The target is a DUF982 domain-containing protein from Rhizobiaceae.

Target sequence: MDPKRWNKPVTFQTGKIGQYRTIDSTSEAALTLMNQWPTDSGKKLTSAKKICLAVLEGREEPVKARNAFLKAAEEAHVFVRDK

Starting binder sequence: NNHLSASEEFRLAYRELRELIKEKRFSKKMMKRLAALFRDMIENGGHSKAGKRRAAEAIRKIIRDH

Modelled complex:
């Protein structure tokens, strides 16, 4: 098993304007949603956490976690570059 | 360090884990531990002081044992 890598990474804004982070795995996305997310509630945030867990447990395809992360980012007004 | 807040302790452990994930491929055993950590944080309130300290301890064990 692996961190459940994605074929296309996600680059998103963290903190100040111009600060970005790039992730390419469900493990990284899960940690981001749990630790460094600007919100601590929301329907898309909750869904993304559950989908990431399902992927990590082998019950869903990694691309579904990437898509759920993007929806959570939109919900939280986190800017994503190169969707 | 006994003087760190739960949030600081978790943040430090989290940062180290994040770097490990980027640099090395996890074994199946380590992936199971990561999934268990994430499940616990979702189910048991990972934002609480106790939850953050428990998560930090679990992260440190993953790092120590990898």
């Amino acid at each position: 098993m692996d961190p459940k890598r994605w074929n296309k990474p996600v680059t998103f804004q963290t903190g100040k304007i111009g600060q970005y982070r790039t992730i390419d795995s469900t493990s990284e996305a899960a940690l981001t949603l749990m630790n460094q997310w600007p919100t601590d509630s929301g329907k898309k945030l909750t869904s993304a956490k559950k989908i990431c867990l399902a992927v990590l447990e082998g019950r869903e395809e990694p691309v579904k976690a990437r898509n759920a992360f993007l929806k959570a980012a939109e919900e939280a007004h986190v800017f994503v570059r190169d969707k | 360090n006994n003087h760190l807040s739960a949030s600081e302790e978790f943040r430090l452990a989290y940062r180290e884990l994040r770097e490990l994930i980027k640099e090395k491929r996890f074994s199946k055993k380590m992936m199971k531990r990561l999934a268990a950590l994430f499940r616990d944080m979702i189910e048991n309130g990972g934002h609480s002081k106790a939850g953050k300290r428990r998560a930090a301890e679990a992260i440190r064990k993953i790092i120590r044992d990898h």

All structures and effects on binding described here are computed predictions, and none has been tested by experiment.

## Trial 1: R18I

What happens when Arg18, in the binder's first helix, becomes isoleucine?

Prediction: R18I has a negative predicted effect. Arg18 lies against target Arg21, so removing one of these neighboring positive charges might seem helpful. With isoleucine, however, the binder cannot be placed reliably on the target, which leaves no new contacts to explain the result. The starting design remains the best design so far.

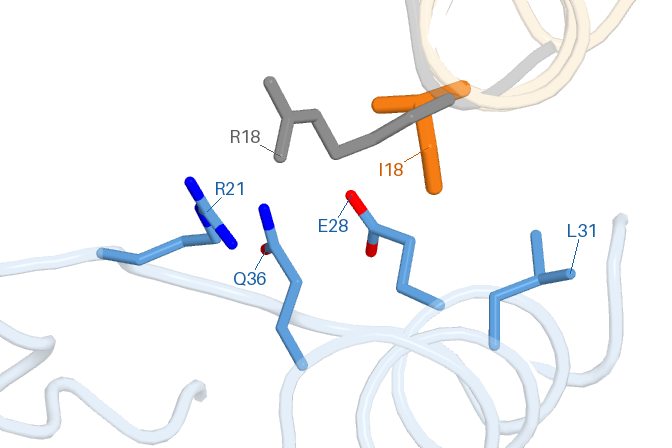
The R18I swap is shown with the old side chain in gray, the new one in orange, and target Arg21, Glu28, Leu31 and Gln36 in blue. Throughout, dashed lines are the polar contacts of just the one model drawn; a bond that most other predictions lack is treated as absent in the text.

## Trial 2: K22E

How does the design respond to reversing the charge of Lys22, in the binder's first helix?

Prediction: Predicted affinity is lower with K22E. Lys22 forms a salt bridge with target Glu28. The variant's position on the target is uncertain, but glutamate cannot make that bridge and would probably be repelled by the acidic partner. Lys22 stays.

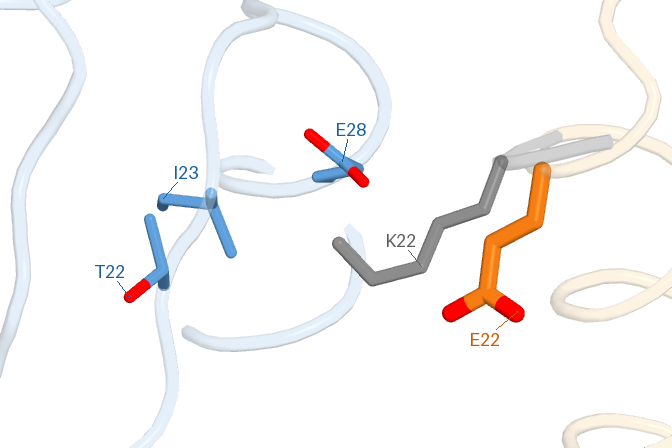
The K22E swap is shown with target Thr22, Ile23 and Glu28.

## Trial 3: Y14E

What if glutamate replaces the aromatic Tyr14 in the binder's first helix?

Prediction: Y14E gives much higher predicted affinity. Tyr14 rests against target Leu31, Asn35 and Gln36 and hydrogen bonds to Gln36, whereas Glu14 only grazes these residues. Binder Arg18 gains contact with target Leu31 and a hydrogen bond to target Thr32, while binder Ile21 loses contact with target Pro3. Removing the bulky ring may let the helix settle more favorably. Y14E is carried forward in the best design so far.

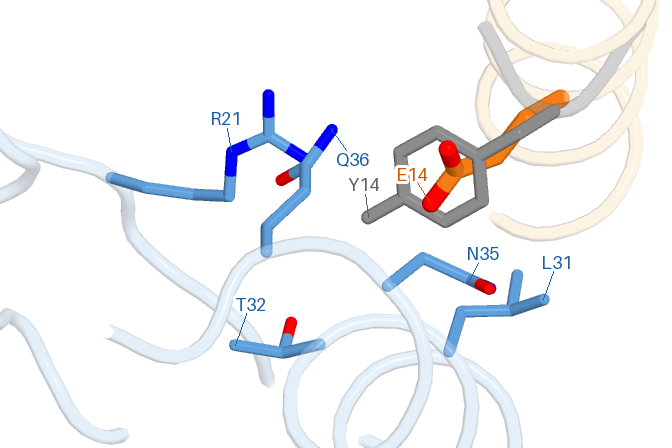
The Y14E swap is shown with target Arg21, Leu31, Thr32, Asn35 and Gln36.

## Trial 4: R18E

What does a negative charge do at binder position 18, opposite target Arg21?

Prediction: The predicted effect of R18E is strongly negative. Arg18 lies against target Arg21 and Leu31 and hydrogen bonds to target Thr32 and Gln36. Glu18 trades all of this for a salt bridge with Arg21. Matching the charge apparently cannot make up for the lost packing and hydrogen bonds, and the swap is dropped.

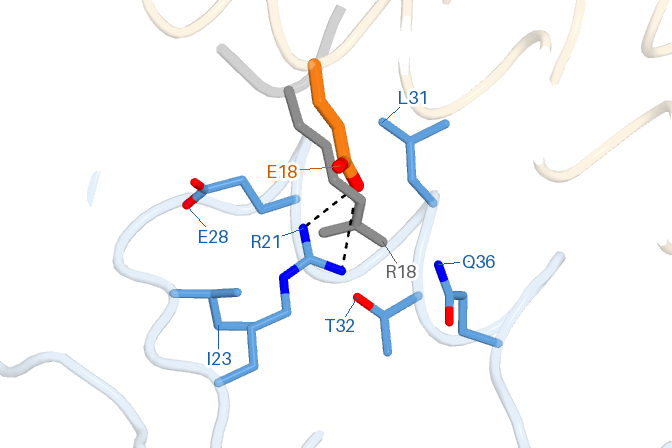
The R18E swap is shown with target residues including Arg21, Leu31, Thr32 and Gln36.

## Trial 5: K22I

How does a hydrophobic side chain fare in place of binder Lys22?

Prediction: With K22I, predicted affinity is much lower. In the best design so far, Lys22 forms salt bridges with target Asp24 and Glu28 and a hydrogen bond to the backbone of target Thr22. Ile22 merely brushes Glu28, and neighboring binder Ile21 loses contact with target Ser27 and Glu28. Together with K22E, this suggests that the acidic patch favors a positive hydrogen bond donor. Lys22 is retained.

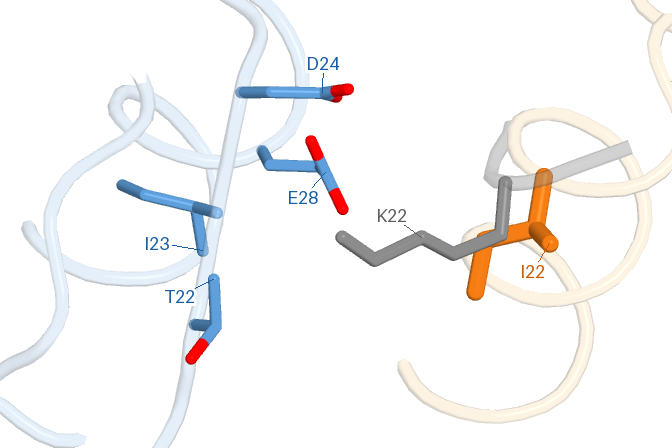
The K22I swap is shown with target Thr22, Ile23, Asp24 and Glu28.

## Trial 6: R15D

What follows when Arg15, in the binder's first helix, becomes aspartate?

Prediction: R15D has a positive predicted effect. Arg15 makes no lasting contact with the target, while Asp15 forms a salt bridge with target Arg21 and a hydrogen bond to target Gln36. Unlike R18E, this swap pairs a charge with Arg21 without giving up existing contacts, which probably explains the gain. The best design so far now carries Y14E/R15D.

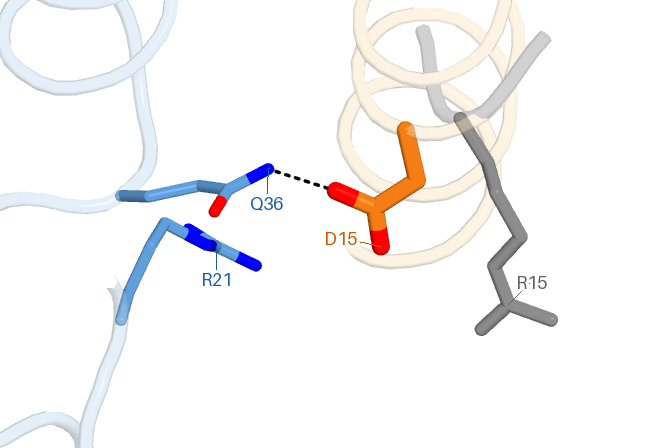
The R15D swap is shown with target Arg21 and Gln36.

## Trial 7: R39E

What is the effect of reversing the charge of Arg39, in the binder's second helix?

Prediction: R39E leaves predicted affinity much lower. Arg39 forms a salt bridge with target Glu57, although it also lies near the positive target Arg59. Both side chains touch target Leu53, but Glu39 puts a like charge beside Glu57, probably turning attraction into repulsion. Contacts also shift elsewhere: the binder's backbone gains hydrogen bonds to target Arg5, while binder Phe10 and Glu14 lose contacts. Arg39 stays.

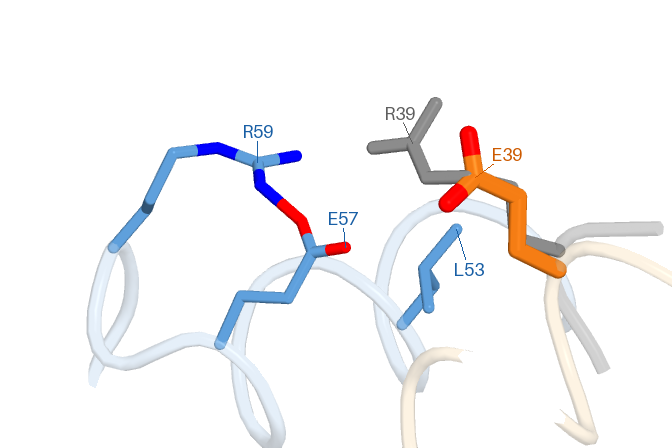
The R39E swap is shown with target Leu53, Glu57 and Arg59.

## Trial 8: D15H

How does histidine compare with aspartate at binder position 15?

Prediction: The predicted effect of D15H is negative. The salt bridge to target Arg21 and the hydrogen bond to target Gln36 disappear, and His15 finds no consistent partner. Binder Leu34 also loses contact with target Leu31. Since neither histidine nor arginine engages the target here, the negative charge seems to be what matters. Asp15 is kept.

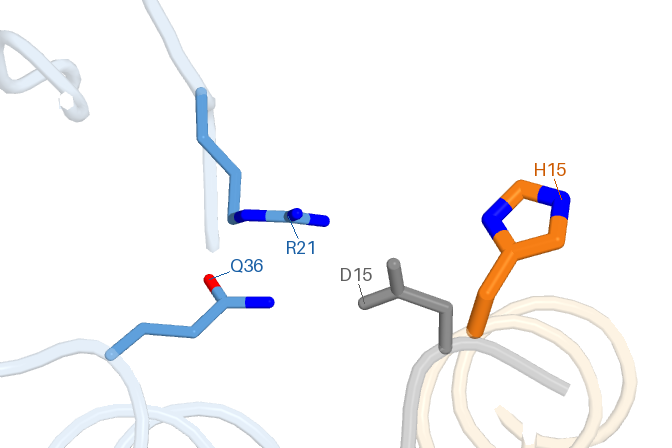
The D15H swap is shown with target Arg21 and Gln36.

## Trial 9: S27V

What if valine replaces the binder's Ser27, in the loop between its first and second helices?

Prediction: Predicted affinity is much lower with S27V. Either side chain only grazes target Met1, so direct contact does not explain the change. Elsewhere, binder Glu14 gains packing against target Gln36, but binder Asp15, Phe26 and Leu34 lose their respective contacts with target Arg21, Ser27 and Leu31. The branched valine may reshape the loop and shift the helices. The binder keeps its serine.

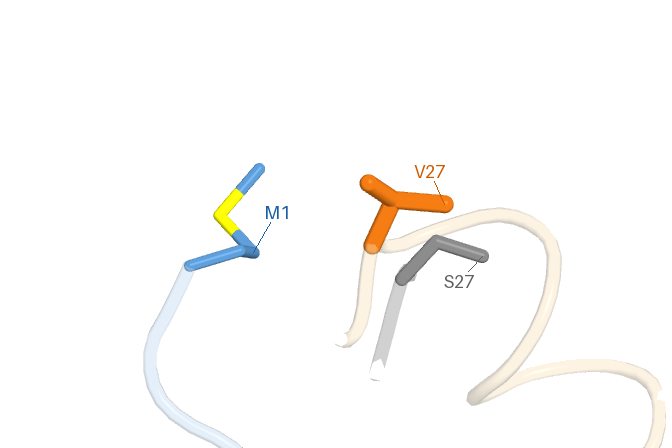
The binder's S27V swap is shown with target Met1.

## Trial 10: F38Q

What happens when polar glutamine replaces Phe38 in the binder's second helix?

Prediction: F38Q has a strongly negative predicted effect. Phe38 nestles among target Ala30, Met34, Lys49, Cys52 and Leu53, a largely nonpolar pocket. No dependable bound arrangement emerges for the variant, but an amide is probably a poor substitute for a hydrophobic ring in these surroundings. The swap is set aside.

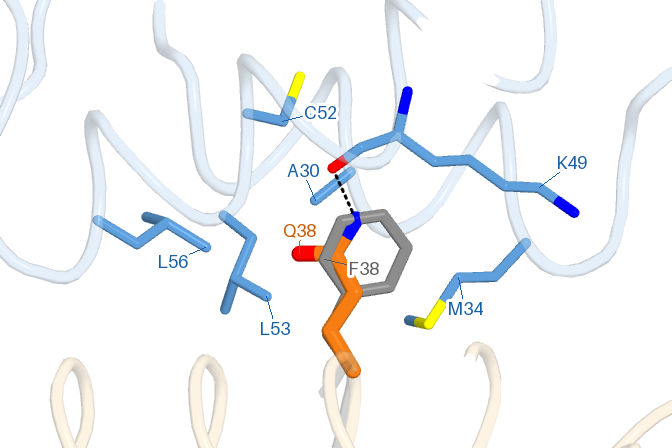
The F38Q swap is shown with target Ala30, Met34, Lys49, Cys52, Leu53 and Leu56.

## Trial 11: F38L

How does leucine fare at the same binder position?

Prediction: Predicted affinity is essentially unchanged by F38L. Leu38 keeps the contacts with target Met34, Lys49, Cys52 and Leu53 but does not reach target Ala30. Binder Leu37, Ile42 and His47 gain contacts with target Met34, Lys50 and Asp40, respectively. The pocket appears to accept a nonpolar side chain with or without a ring. With no clear gain, the best design so far keeps Phe38.

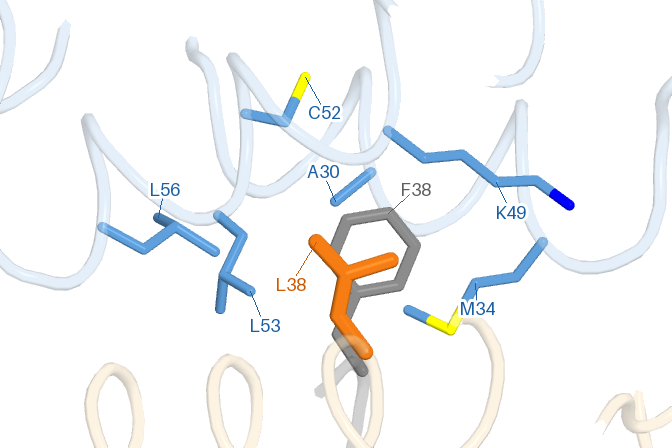
The F38L swap is shown with target Ala30, Met34, Lys49, Cys52, Leu53 and Leu56.

## Trial 12: R11P

What does proline do in place of Arg11, in the binder's first helix?

Prediction: R11P gives much lower predicted affinity. Arg11 only brushes target Asn35 and Gln36, and Pro11 has no lasting contact. Binder Phe10 loses contact with target Met34, and binder Glu14 loses its contact with target Leu31 and its hydrogen bond to target Gln36, although binder Phe26 gains a backbone hydrogen bond with target Met1. Proline lacks the backbone NH that supports a helix, so it probably distorts this stretch. Arg11 remains.

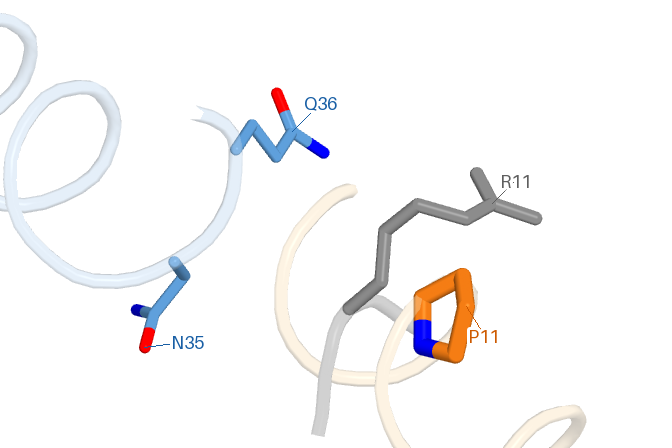
The R11P swap is shown with target Asn35 and Gln36.

## Trial 13: K52N

What if Lys52, in the binder's third helix, becomes asparagine?

Prediction: For K52N, the predicted effect is negative. Lys52 makes glancing contact with target Asn35, and Asn52 makes none that persists. So small a difference does not explain the outcome, though asparagine's weaker tendency to form helices may contribute. Lys52 stays.

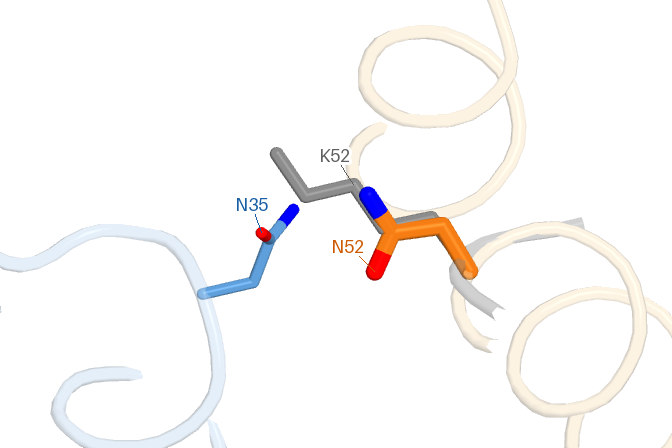
The K52N swap is shown with target Asn35.

## Trial 14: F38Y

What comes of adding a hydroxyl group to the ring of binder Phe38?

Prediction: The predicted effect of F38Y is strongly negative. Tyr38 hydrogen bonds to the backbone of target Ser27. It still touches target Ala30 and Met34, but exchanges target Lys49, Cys52 and Leu53 for Ser27, Leu31 and Leu56. Binder Asp15 loses its salt bridge, and binder Leu34 loses contact with target Ser27 and Leu31. The hydroxyl's need for a polar partner may redirect the ring and disturb the wider fit. Phe38 is retained.

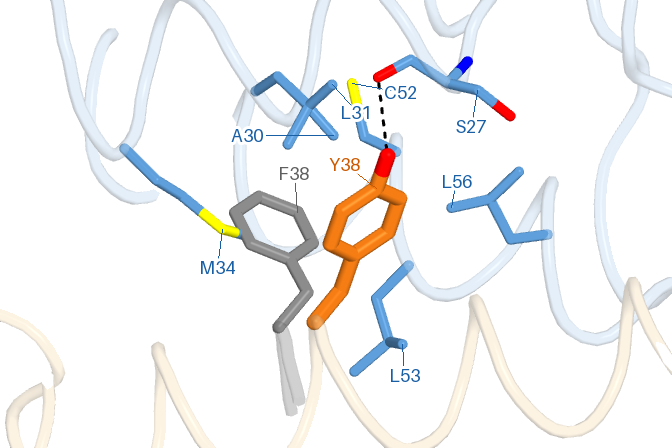
The F38Y swap is shown with target Ser27, Ala30, Leu31, Met34, Cys52, Leu53 and Leu56.

## Trial 15: R18I

How does isoleucine at position 18 fare in the binder carrying Y14E/R15D?

Prediction: Here R18I gives higher predicted affinity. Ile18 gives up arginine's hydrogen bonds to target Thr32 and the backbone of target Glu28, but still rests against target Arg21 and Leu31, with no like charge beside Arg21. The same swap has a negative predicted effect in trial 1, so context matters. Binder Glu14 and Asp15 may now supply the polar anchoring, though their separate roles in this reversal are untested. R18I joins the best design so far.

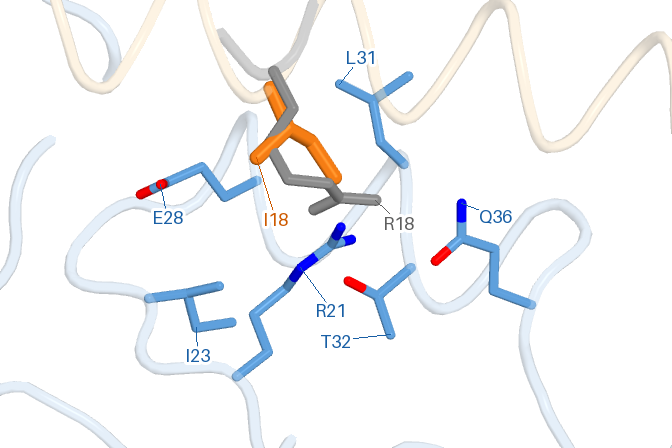
The R18I swap is shown with target Arg21, Ile23, Glu28, Leu31, Thr32 and Gln36.

## Trial 16: A35I

What happens when Ala35, in the binder's second helix, grows into isoleucine?

Prediction: A35I has a negative predicted effect. Ala35 sits against target Leu56, and Ile35 touches target Glu57 as well. Binder Glu14 gains packing against target Gln36, and binder Arg39 is no longer near target Arg59. These changes do not readily explain the decline, although nonpolar bulk beside the charged Glu57 may be unfavorable. Ala35 stays.

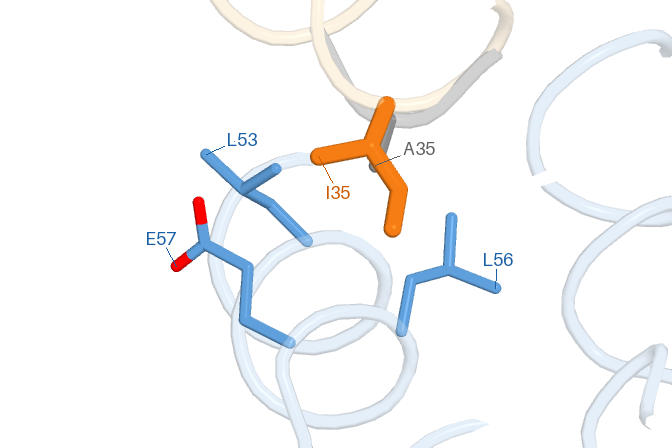
The A35I swap is shown with target Leu53, Leu56 and Glu57.

## The final design

The best design overall carries Y14E/R15D/R18I. Its predicted affinity is much higher than that of the starting design, and its interface is modeled with confidence.

Final binder sequence: NNHLSASEEFRLAEDELIELIKEKRFSKKMMKRLAALFRDMIENGGHSKAGKRRAAEAIRKIIRDH

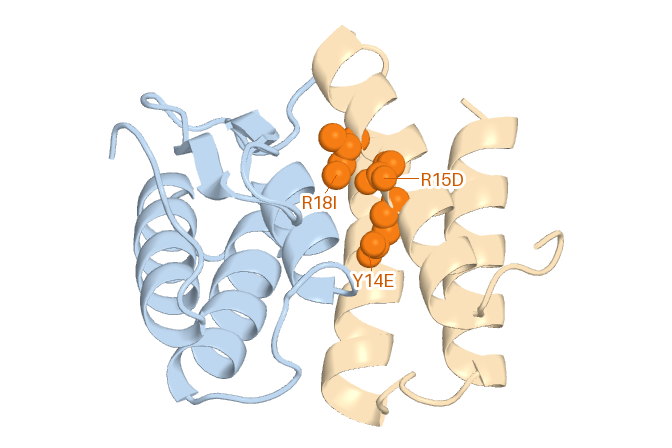
The whole final complex is shown with the target in pale blue, the binder in pale orange, and the side chains changed by Y14E/R15D/R18I as orange spheres.

## What this target wants from a binder

The predictions favor a nonpolar center flanked by matched charges. Binder position 38 suits phenylalanine or leucine, set against target Met34, Lys49, Cys52 and Leu53. In the final model, binder Leu17 and Leu34 cover target Leu31, binder Phe10 and Met41 meet target Met34, and binder Ile42 meets target Lys49 and Leu53, although no swap tests these positions.

Around that center, the favored binder residues are Asp15 for target Arg21, Lys22 for target Glu28, and Arg39 for target Glu57. Glutamate is strongly preferred to tyrosine at binder position 14, where it hydrogen bonds to target Asn35 and Gln36 in the final model. Isoleucine is favored at position 18 once the binder carries Y14E/R15D.

In the binder, the predictions argue against glutamine or tyrosine at 38, glutamate at 18, and loss of the matched charges at 15, 22 or 39. They also favor leaving Arg11, Ser27, Ala35 and Lys52 in place over the proline, valine, isoleucine and asparagine tried there, even though these binder residues have little direct contact with the target.